# Design review: a minibinder for phosphopantetheine adenylyltransferase

The binder covers a surface of helices and connecting loops, mostly toward the C-terminal end of phosphopantetheine adenylyltransferase from a Chloroflexota bacterium. Aromatic and aliphatic side chains lie there alongside polar and charged ones.

Target sequence: MHALVPGTFDPVTNGHLGLISRAARMFDRLTVGVYEGSDQPTLFSAAERLELMTAALKDHANVSACLYDGTTVGFARQIGAGVLVRGIRVPTDFDYELSLAHMNEALDDSIDTICLISSLSDAFISSSLIREVALLGQDVSTWVPANVAKALADKISNRR

The binder has 63 residues and two helices.

Starting sequence: MKPISEEDRERAQEALARFERALRRLRSSSGEIVFDADVDPAIIDELREAKREIFEIARKYRW

Folding the sequences together gives this model.
Amino acid sequence: MHALVPGTFDPVTNGHLGLISRAARMFDRLTVGVYEGSDQPTLFSAAERLELMTAALKDHANVSACLYDGTTVGFARQIGAGVLVRGIRVPTDFDYELSLAHMNEALDDSIDTICLISSLSDAFISSSLIREVALLGQDVSTWVPANVAKALADKISNRR
Amino acid sequence: MKPISEEDRERAQEALARFERALRRLRSSSGEIVFDADVDPAIIDELREAKREIFEIARKYRW
Repeated sequence: MHALVPGTFDPVTNGHLGLISRAARMFDRLTVGVYEGSDQPTLFSAAERLELMTAALKDHANVSACLYDGTTVGFARQIGAGVLVRGIRVPTDFDYELSLAHMNEALDDSIDTICLISSLSDAFISSSLIREVALLGQDVSTWVPANVAKALADKISNRR
Repeated sequence: MKPISEEDRERAQEALARFERALRRLRSSSGEIVFDADVDPAIIDELREAKREIFEIARKYRW
């Protein structure tokens, strides 16, 4: 069974990697889809987000990462993934994920969505919090891989 | 983007310290998966308040 973990990952966090590790144990093959088509500003470019993710995944033999645009179900179909894997941290995530799953089913009912529930402590640590803490010059190294912490520090320094 | 004032840097540092302390208390109070109903509400309130303050300070410096 091949599964897709889609997301923006701006940047990838230890919480994301925990989700990915859990999914990697459930499926024969896992693709992490880094979405490149966002209209919303991101701190890191799509290429940077892919590079950071790829480095973080070196220890997972059945996991690979790639960029995609267009619809997530369209990409899942293209790569032969029958399952989308999403994470739930807070109750509002569930409402969003349920709506998204219904929309995806309407587009292609052969692709299922599963949701993994984050640990409670990971629920409070998001990419947006990490970006804001880094923007304020504070150390985020306990929440992200070492390369991501360095990349955040470098990105913020260049914006000054 | 304007430089972060010393006052705001200190506020951010203090808010982060409160957030991390509350996070450690949350992890220490549970060796297992825990939902809000089983957790001391004061810990949850401290996490939310500290996070809110971090976002409030950062809003001044976002582009």

All structures and changes in binding described here come from computation, not experiment. Every substitution is in the binder, and each trial builds on the running best.

## 1. E20K

Glu20 lies in the binder's first helix and has no assignable contacts, because the starting design cannot be placed reliably on the target. Lysine comes out ahead in the prediction and is kept. The binder now takes a defined position, with Lys20 against target Trp143. A long, positively charged side chain plausibly suits that electron-rich ring better than a carboxylate does.

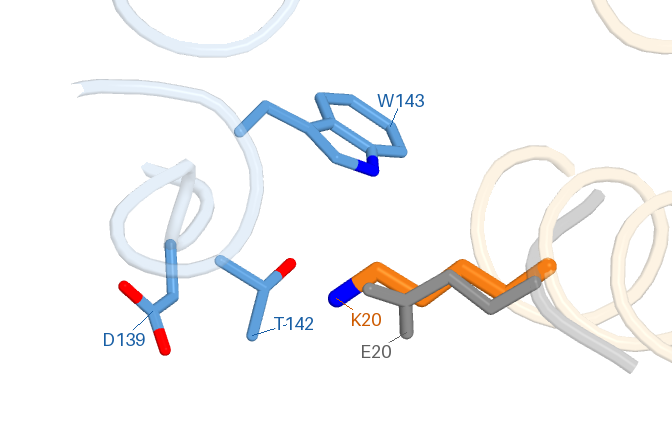
E20K near target Asp139, Thr142 and Trp143, with the old side chain gray, the new one orange and target residues blue. Each close-up shows one of several predicted models, with close polar atoms joined by dashes; the text follows the consensus of the predictions, so the two can differ.

## 2. L16F, F19M, L23Y

Along the first helix, Leu16 touches target Val133, Gln138 and Trp143, Phe19 meets target Phe124, Leu129 and Trp143, and Leu23 meets target Ser121 and Ile125. The set is computed to be strongly unfavorable and is dropped. The binding mode becomes uncertain, perhaps because the reshaped side chains no longer fit this largely hydrophobic patch.

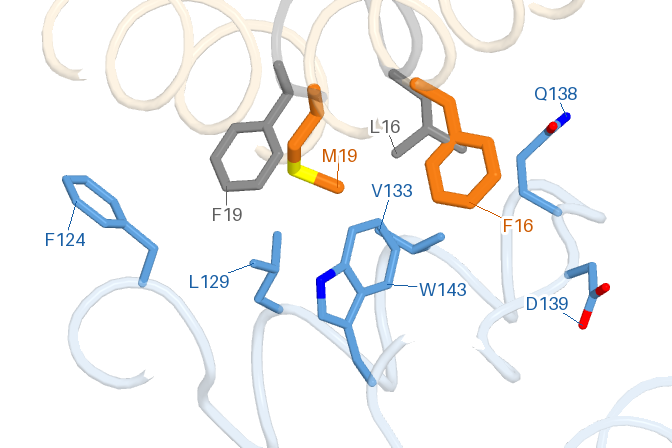
L16F and F19M with target Phe124, Leu129, Val133 and Trp143.

## 3. L16I, K20L, A58M

Binder Leu16 and Lys20 share target Trp143, while Ala58, in the second helix, sits against target Glu132 and Leu136. These substitutions are expected to hurt, so the running best stands. No dependable complex emerges. Branching at 16, lost charge at 20 or bulk at 58 could each contribute.

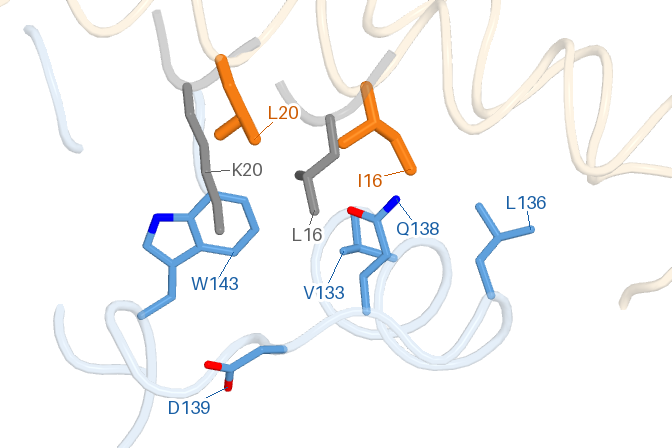
L16I and K20L with target Val133, Gln138 and Trp143.

## 4. F19R, L23V, F55M, R62Y

Binder Phe19 and Leu23 cover the patch around target Phe124 and Ile125. Phe55 touches target Ser128, Leu129 and Glu132, and binder Arg62 forms a salt bridge with that glutamate. The variant comes out far behind in the prediction and is discarded. Its placement is unresolved, but putting a charge among hydrophobic residues and removing an ion pair are both likely costs.

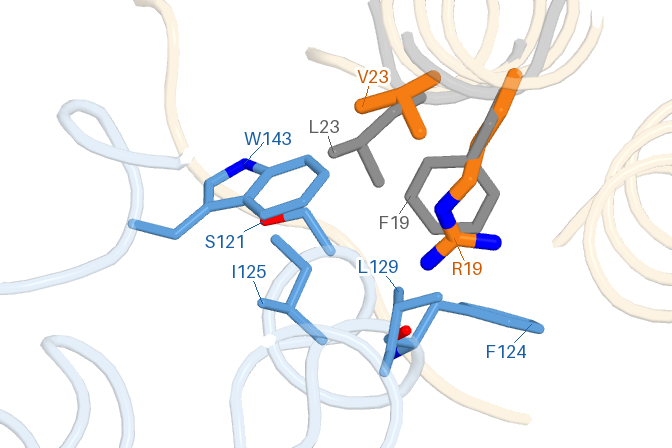
F19R and L23V, overlaid on the earlier pose, with target Phe124, Ile125 and Trp143.

## 5. L16R, K20Q, I54V, A58V

Leu16 and Lys20 contact target Trp143, Ile54 rests on target Leu129 and Val133, and Ala58 adjoins target Glu132 and Leu136. The combination is expected to hurt badly and is not kept. With no trustworthy complex the cause stays open, though arginine seems ill suited to Leu16's mostly nonpolar surroundings.

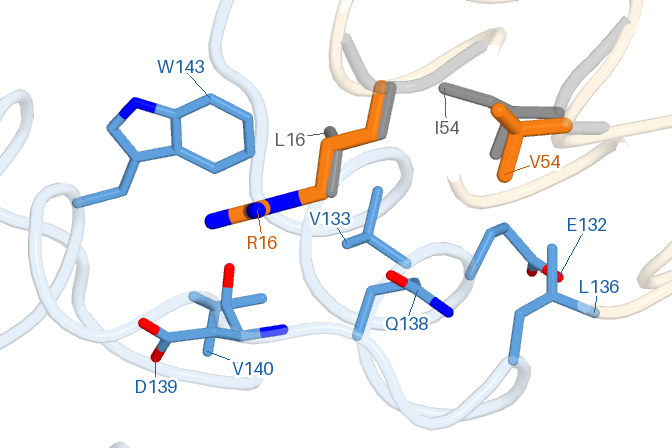
L16R and I54V, overlaid on the earlier pose, with target Val133, Gln138 and Trp143.

## 6. K20R, L23F, W63F

Lys20 lies on target Trp143, Leu23 on target Ser121 and Ile125, and the terminal Trp63 on target Arg159. The trial is computed to be unfavorable, leaving the running best unchanged. The binder loses its defined position although each residue keeps its charge or hydrophobic character, which suggests that shape matters too.

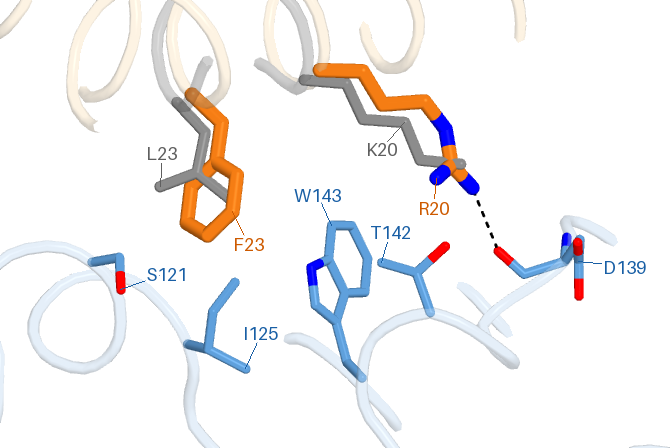
L23F and K20R with target Ser121, Ile125 and Trp143.

## 7. F19V, L47N, A58D

Phe19 and Leu47 reach target Phe124 from different helices, and Ala58 touches target Glu132 and Leu136. In the prediction this variant falls far behind, and it is set aside. No clear binding mode remains. The first two substitutions probably strip hydrophobic cover from the target, while Asp58 may repel its Glu132.

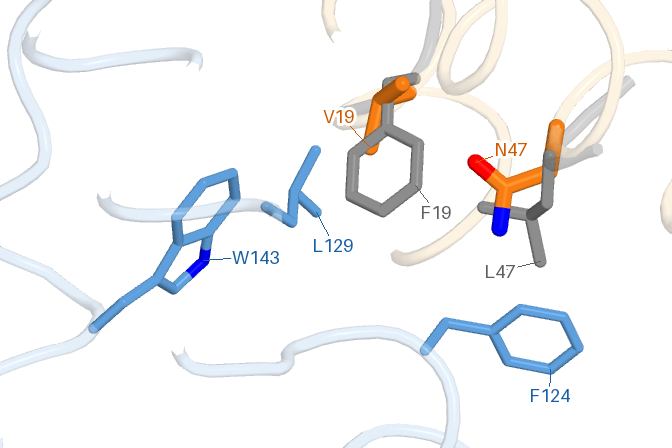
F19V and L47N, overlaid on the earlier pose, with target Phe124, Leu129 and Trp143.

## 8. I4V, L23F, F55Y, A58L

Ile4, in the N-terminal loop, shares target Leu136 with Ala58. Leu23 touches target Ser121 and Ile125, and Phe55 target Ser128, Leu129 and Glu132. Computed to be very unfavorable, the set is rejected. The complex is too uncertain to interpret, though three enlarged interface residues could cause crowding.

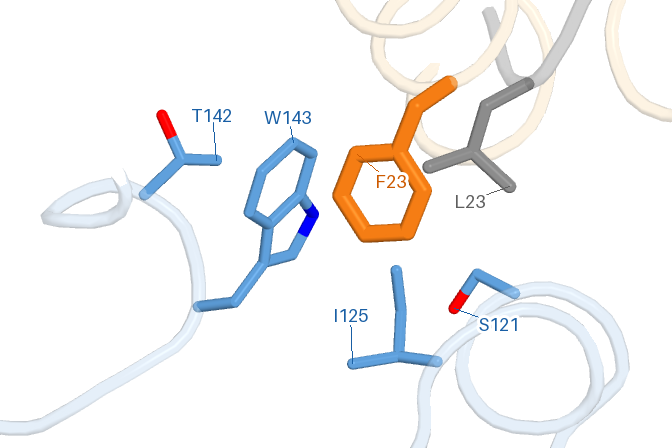
L23F with target Ser121, Ile125, Thr142 and Trp143.

## 9. Q13F, F19L, R27T

In the first helix, Gln13 grazes target Gln138, Phe19 contacts target Phe124, Leu129 and Trp143, and Arg27 hydrogen-bonds to target Ser121. The change is expected to hurt, so the running best still carries only E20K. The variant has no reliable placement. Every trial replacing Phe19 has lost ground, hinting that its ring matters, but none isolates it.

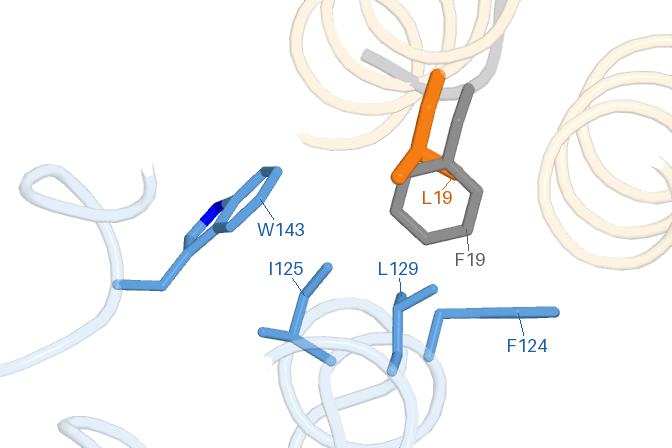
F19L with target Phe124, Ile125, Leu129 and Trp143.

## 10. I4L, D36F, F55R

Ile4 touches target Leu136, Asp36 in the loop between the helices has no lasting contact, and Phe55 lies over target Ser128, Leu129 and Glu132. The trio comes out ahead in the prediction and is carried forward. Arg55 forms a salt bridge with target Glu132, Leu4 retains target Leu136, and Phe36 finds no steady partner. Binder Lys51 and Tyr61 gain contacts with target Leu129 and Leu135, respectively. Charge pairing is a plausible contributor, though it is not tested alone.

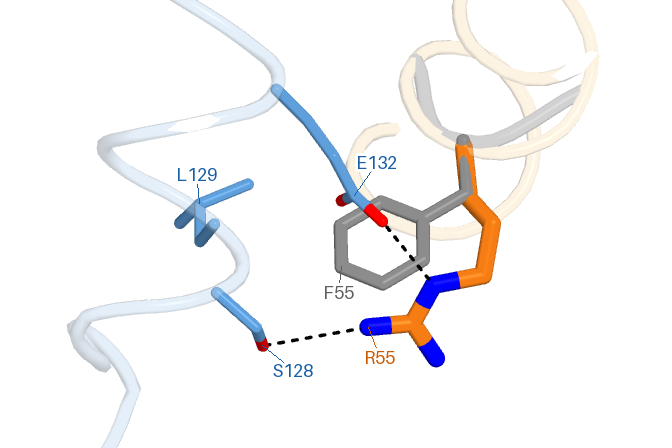
F55R with target Ser128, Leu129 and Glu132.

## 11. L4D

Binder Leu4 rests against target Leu136. Aspartate is computed to be unfavorable, and leucine stays. Asp4 makes no persistent contact, and binder Arg62 loses its packing against target Glu132. This single substitution suggests that the loop needs a nonpolar side chain to hold it against the target's leucine.

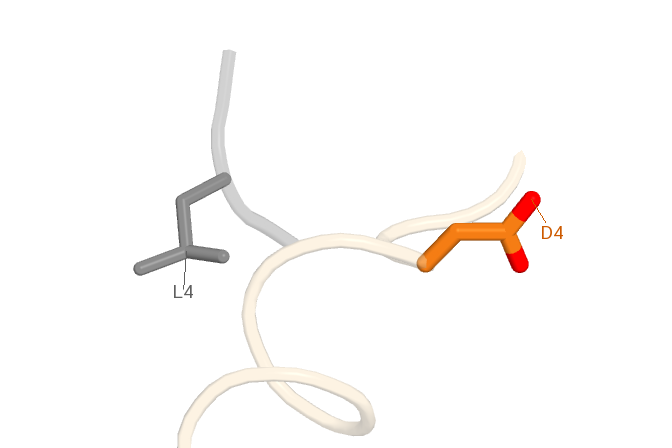
L4D, with the old binder overlaid on the new pose and no target residue near enough to draw.

## 12. R27E, V39I, K51Q, W63N

Arg27 touches target Ser121, loop residue Val39 has no steady partner, Lys51 meets target Leu129, and Trp63 lies against target Leu43, Leu135 and Arg159. Together the substitutions are expected to help, and all are kept. Glu27 and Gln51 retain those partners, while Ile39 only brushes target Leu120 and Asn63 target Arg159. Binder Tyr61 and Arg62 lose packing against target Leu135 and Glu132, respectively. However, binder Phe36 now settles onto target Pro91 and Phe124, which may outweigh the losses.

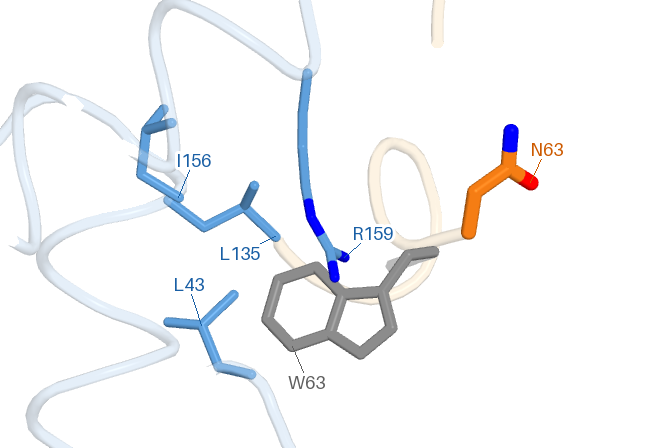
W63N with target Leu43, Leu135, Ile156 and Arg159.

## 13. Q13A, I54E, A58L

Gln13 skims target Gln138, Ile54 contacts target Leu129, Glu132 and Val133, and Ala58 meets target Glu132 and Leu136. The prediction puts this variant far behind, and it is dropped. Its binding mode is undefined. Glu54 would probably bring a negative charge onto nonpolar residues beside another acid, and Leu58 may be too large.

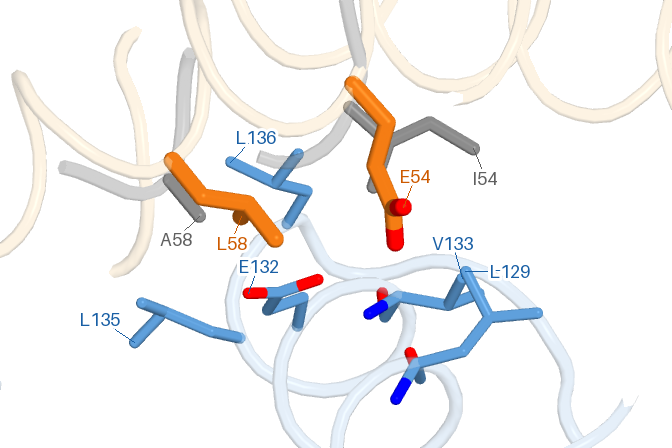
I54E and A58L, overlaid on the earlier pose, with target Leu129, Glu132, Val133 and Leu136.

## 14. K2P, Q13G, I44M

Lys2 has no stable contact, Gln13 lightly touches target Gln138, and Ile44, in the second helix, meets target Phe124. The set is computed to be favorable and becomes the running best. Each position keeps the same contact pattern. Elsewhere, binder Arg9 gains a backbone hydrogen bond to target Gln138, Phe19 reaches target Ile125 and Tyr61 target Leu136, while Gln51 leaves target Leu129. A small resettling of the binder may explain the gain.

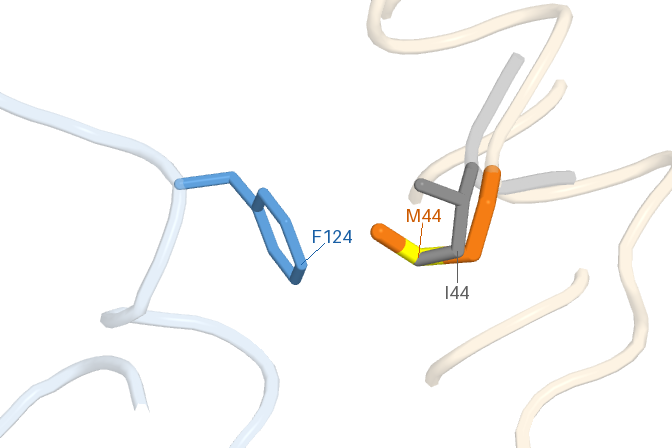
I44M with target Phe124.

## 15. M1Y, F36M, I54Y, R55N

Met1 touches target Arg159 and Arg160, and Phe36 covers target Val90, Pro91 and Phe124. Ile54 sits on target Leu129, Glu132 and Val133, and binder Arg55 pairs with the same glutamate. Replacing them is expected to hurt greatly, so all four stay. The variant cannot be placed with confidence. Losing the salt bridge and crowding position 54 are possible causes.

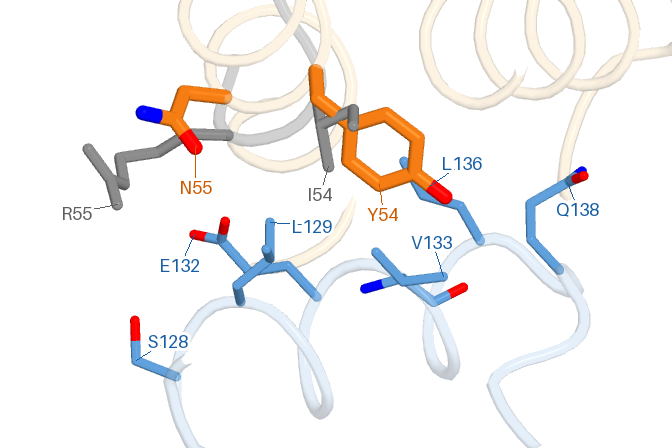
I54Y and R55N with target Leu129, Glu132, Val133 and Leu136.

## 16. A12G, I33V, R48D, I57L

Ala12 contacts target Leu136 and Gln138, and loop residue Ile33 grazes target Leu120. In the second helix, Arg48 has no steady partner and Ile57 touches target Leu136. This variant comes out ahead in the prediction and is adopted. Leu57 keeps its contact, Gly12 touches its partners only faintly, and Val33 and Asp48 make no lasting contact. Binder Arg9 no longer sits close to target Arg160, possibly easing repulsion. Otherwise the contacts do not explain the gain.

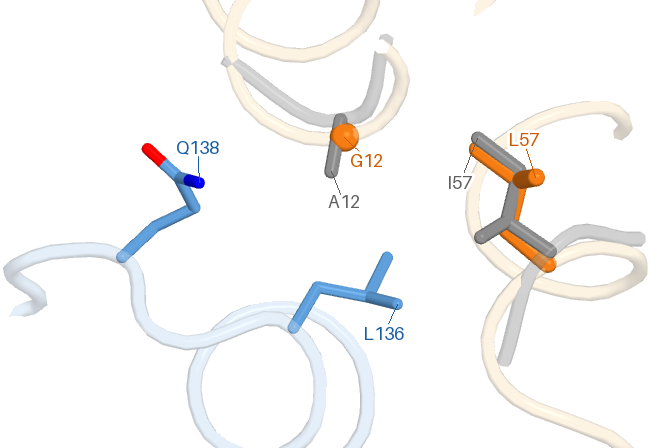
A12G and I57L with target Leu136 and Gln138.

## The resulting design

The design from trial 16 is the best overall, far ahead of the start in the prediction and with a confidently modelled interface. It carries K2P, I4L, A12G, Q13G, E20K, R27E, I33V, D36F, V39I, I44M, R48D, K51Q, F55R, I57L and W63N.

Final sequence: MPPLSEEDRERGGEALARFKRALRRLESSSGEVVFFADIDPAIMDELDEAQREIRELARKYRN

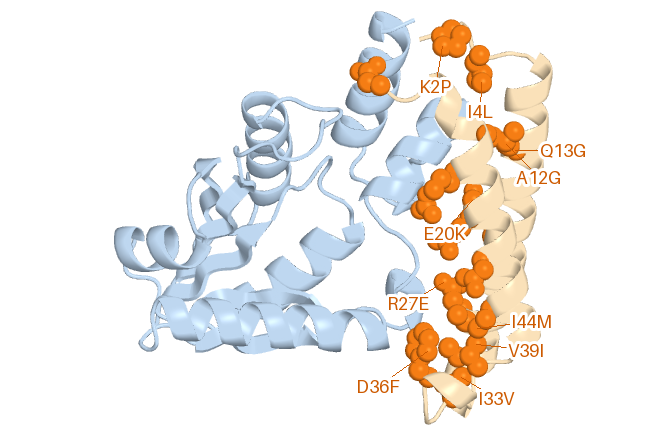
The final complex, with the target pale blue, the binder pale orange and side chains that differ from the start as orange spheres.

## What this target wants

The predictions favor closely fitted hydrophobic cover over target Phe124, Ile125, Leu129, Val133 and Trp143. Binder Leu16, Phe19 and Ile54 supply the center, while Phe36, Met44 and Leu47 gather around target Phe124. Target Leu136 is covered by binder Leu4, Leu57, Tyr61 and the small Ala58.

Beside this patch they favor positive side chains, with Lys20 against target Trp143 and both Arg55 and Arg62 paired with target Glu132.

They disfavor acidic residues at binder positions 4 and 20, the only positions tested singly. The combined trials argue more tentatively against charges at 16, 19 or 54, removing the ring at 19, an aromatic residue at 23, and anything larger than alanine at 58.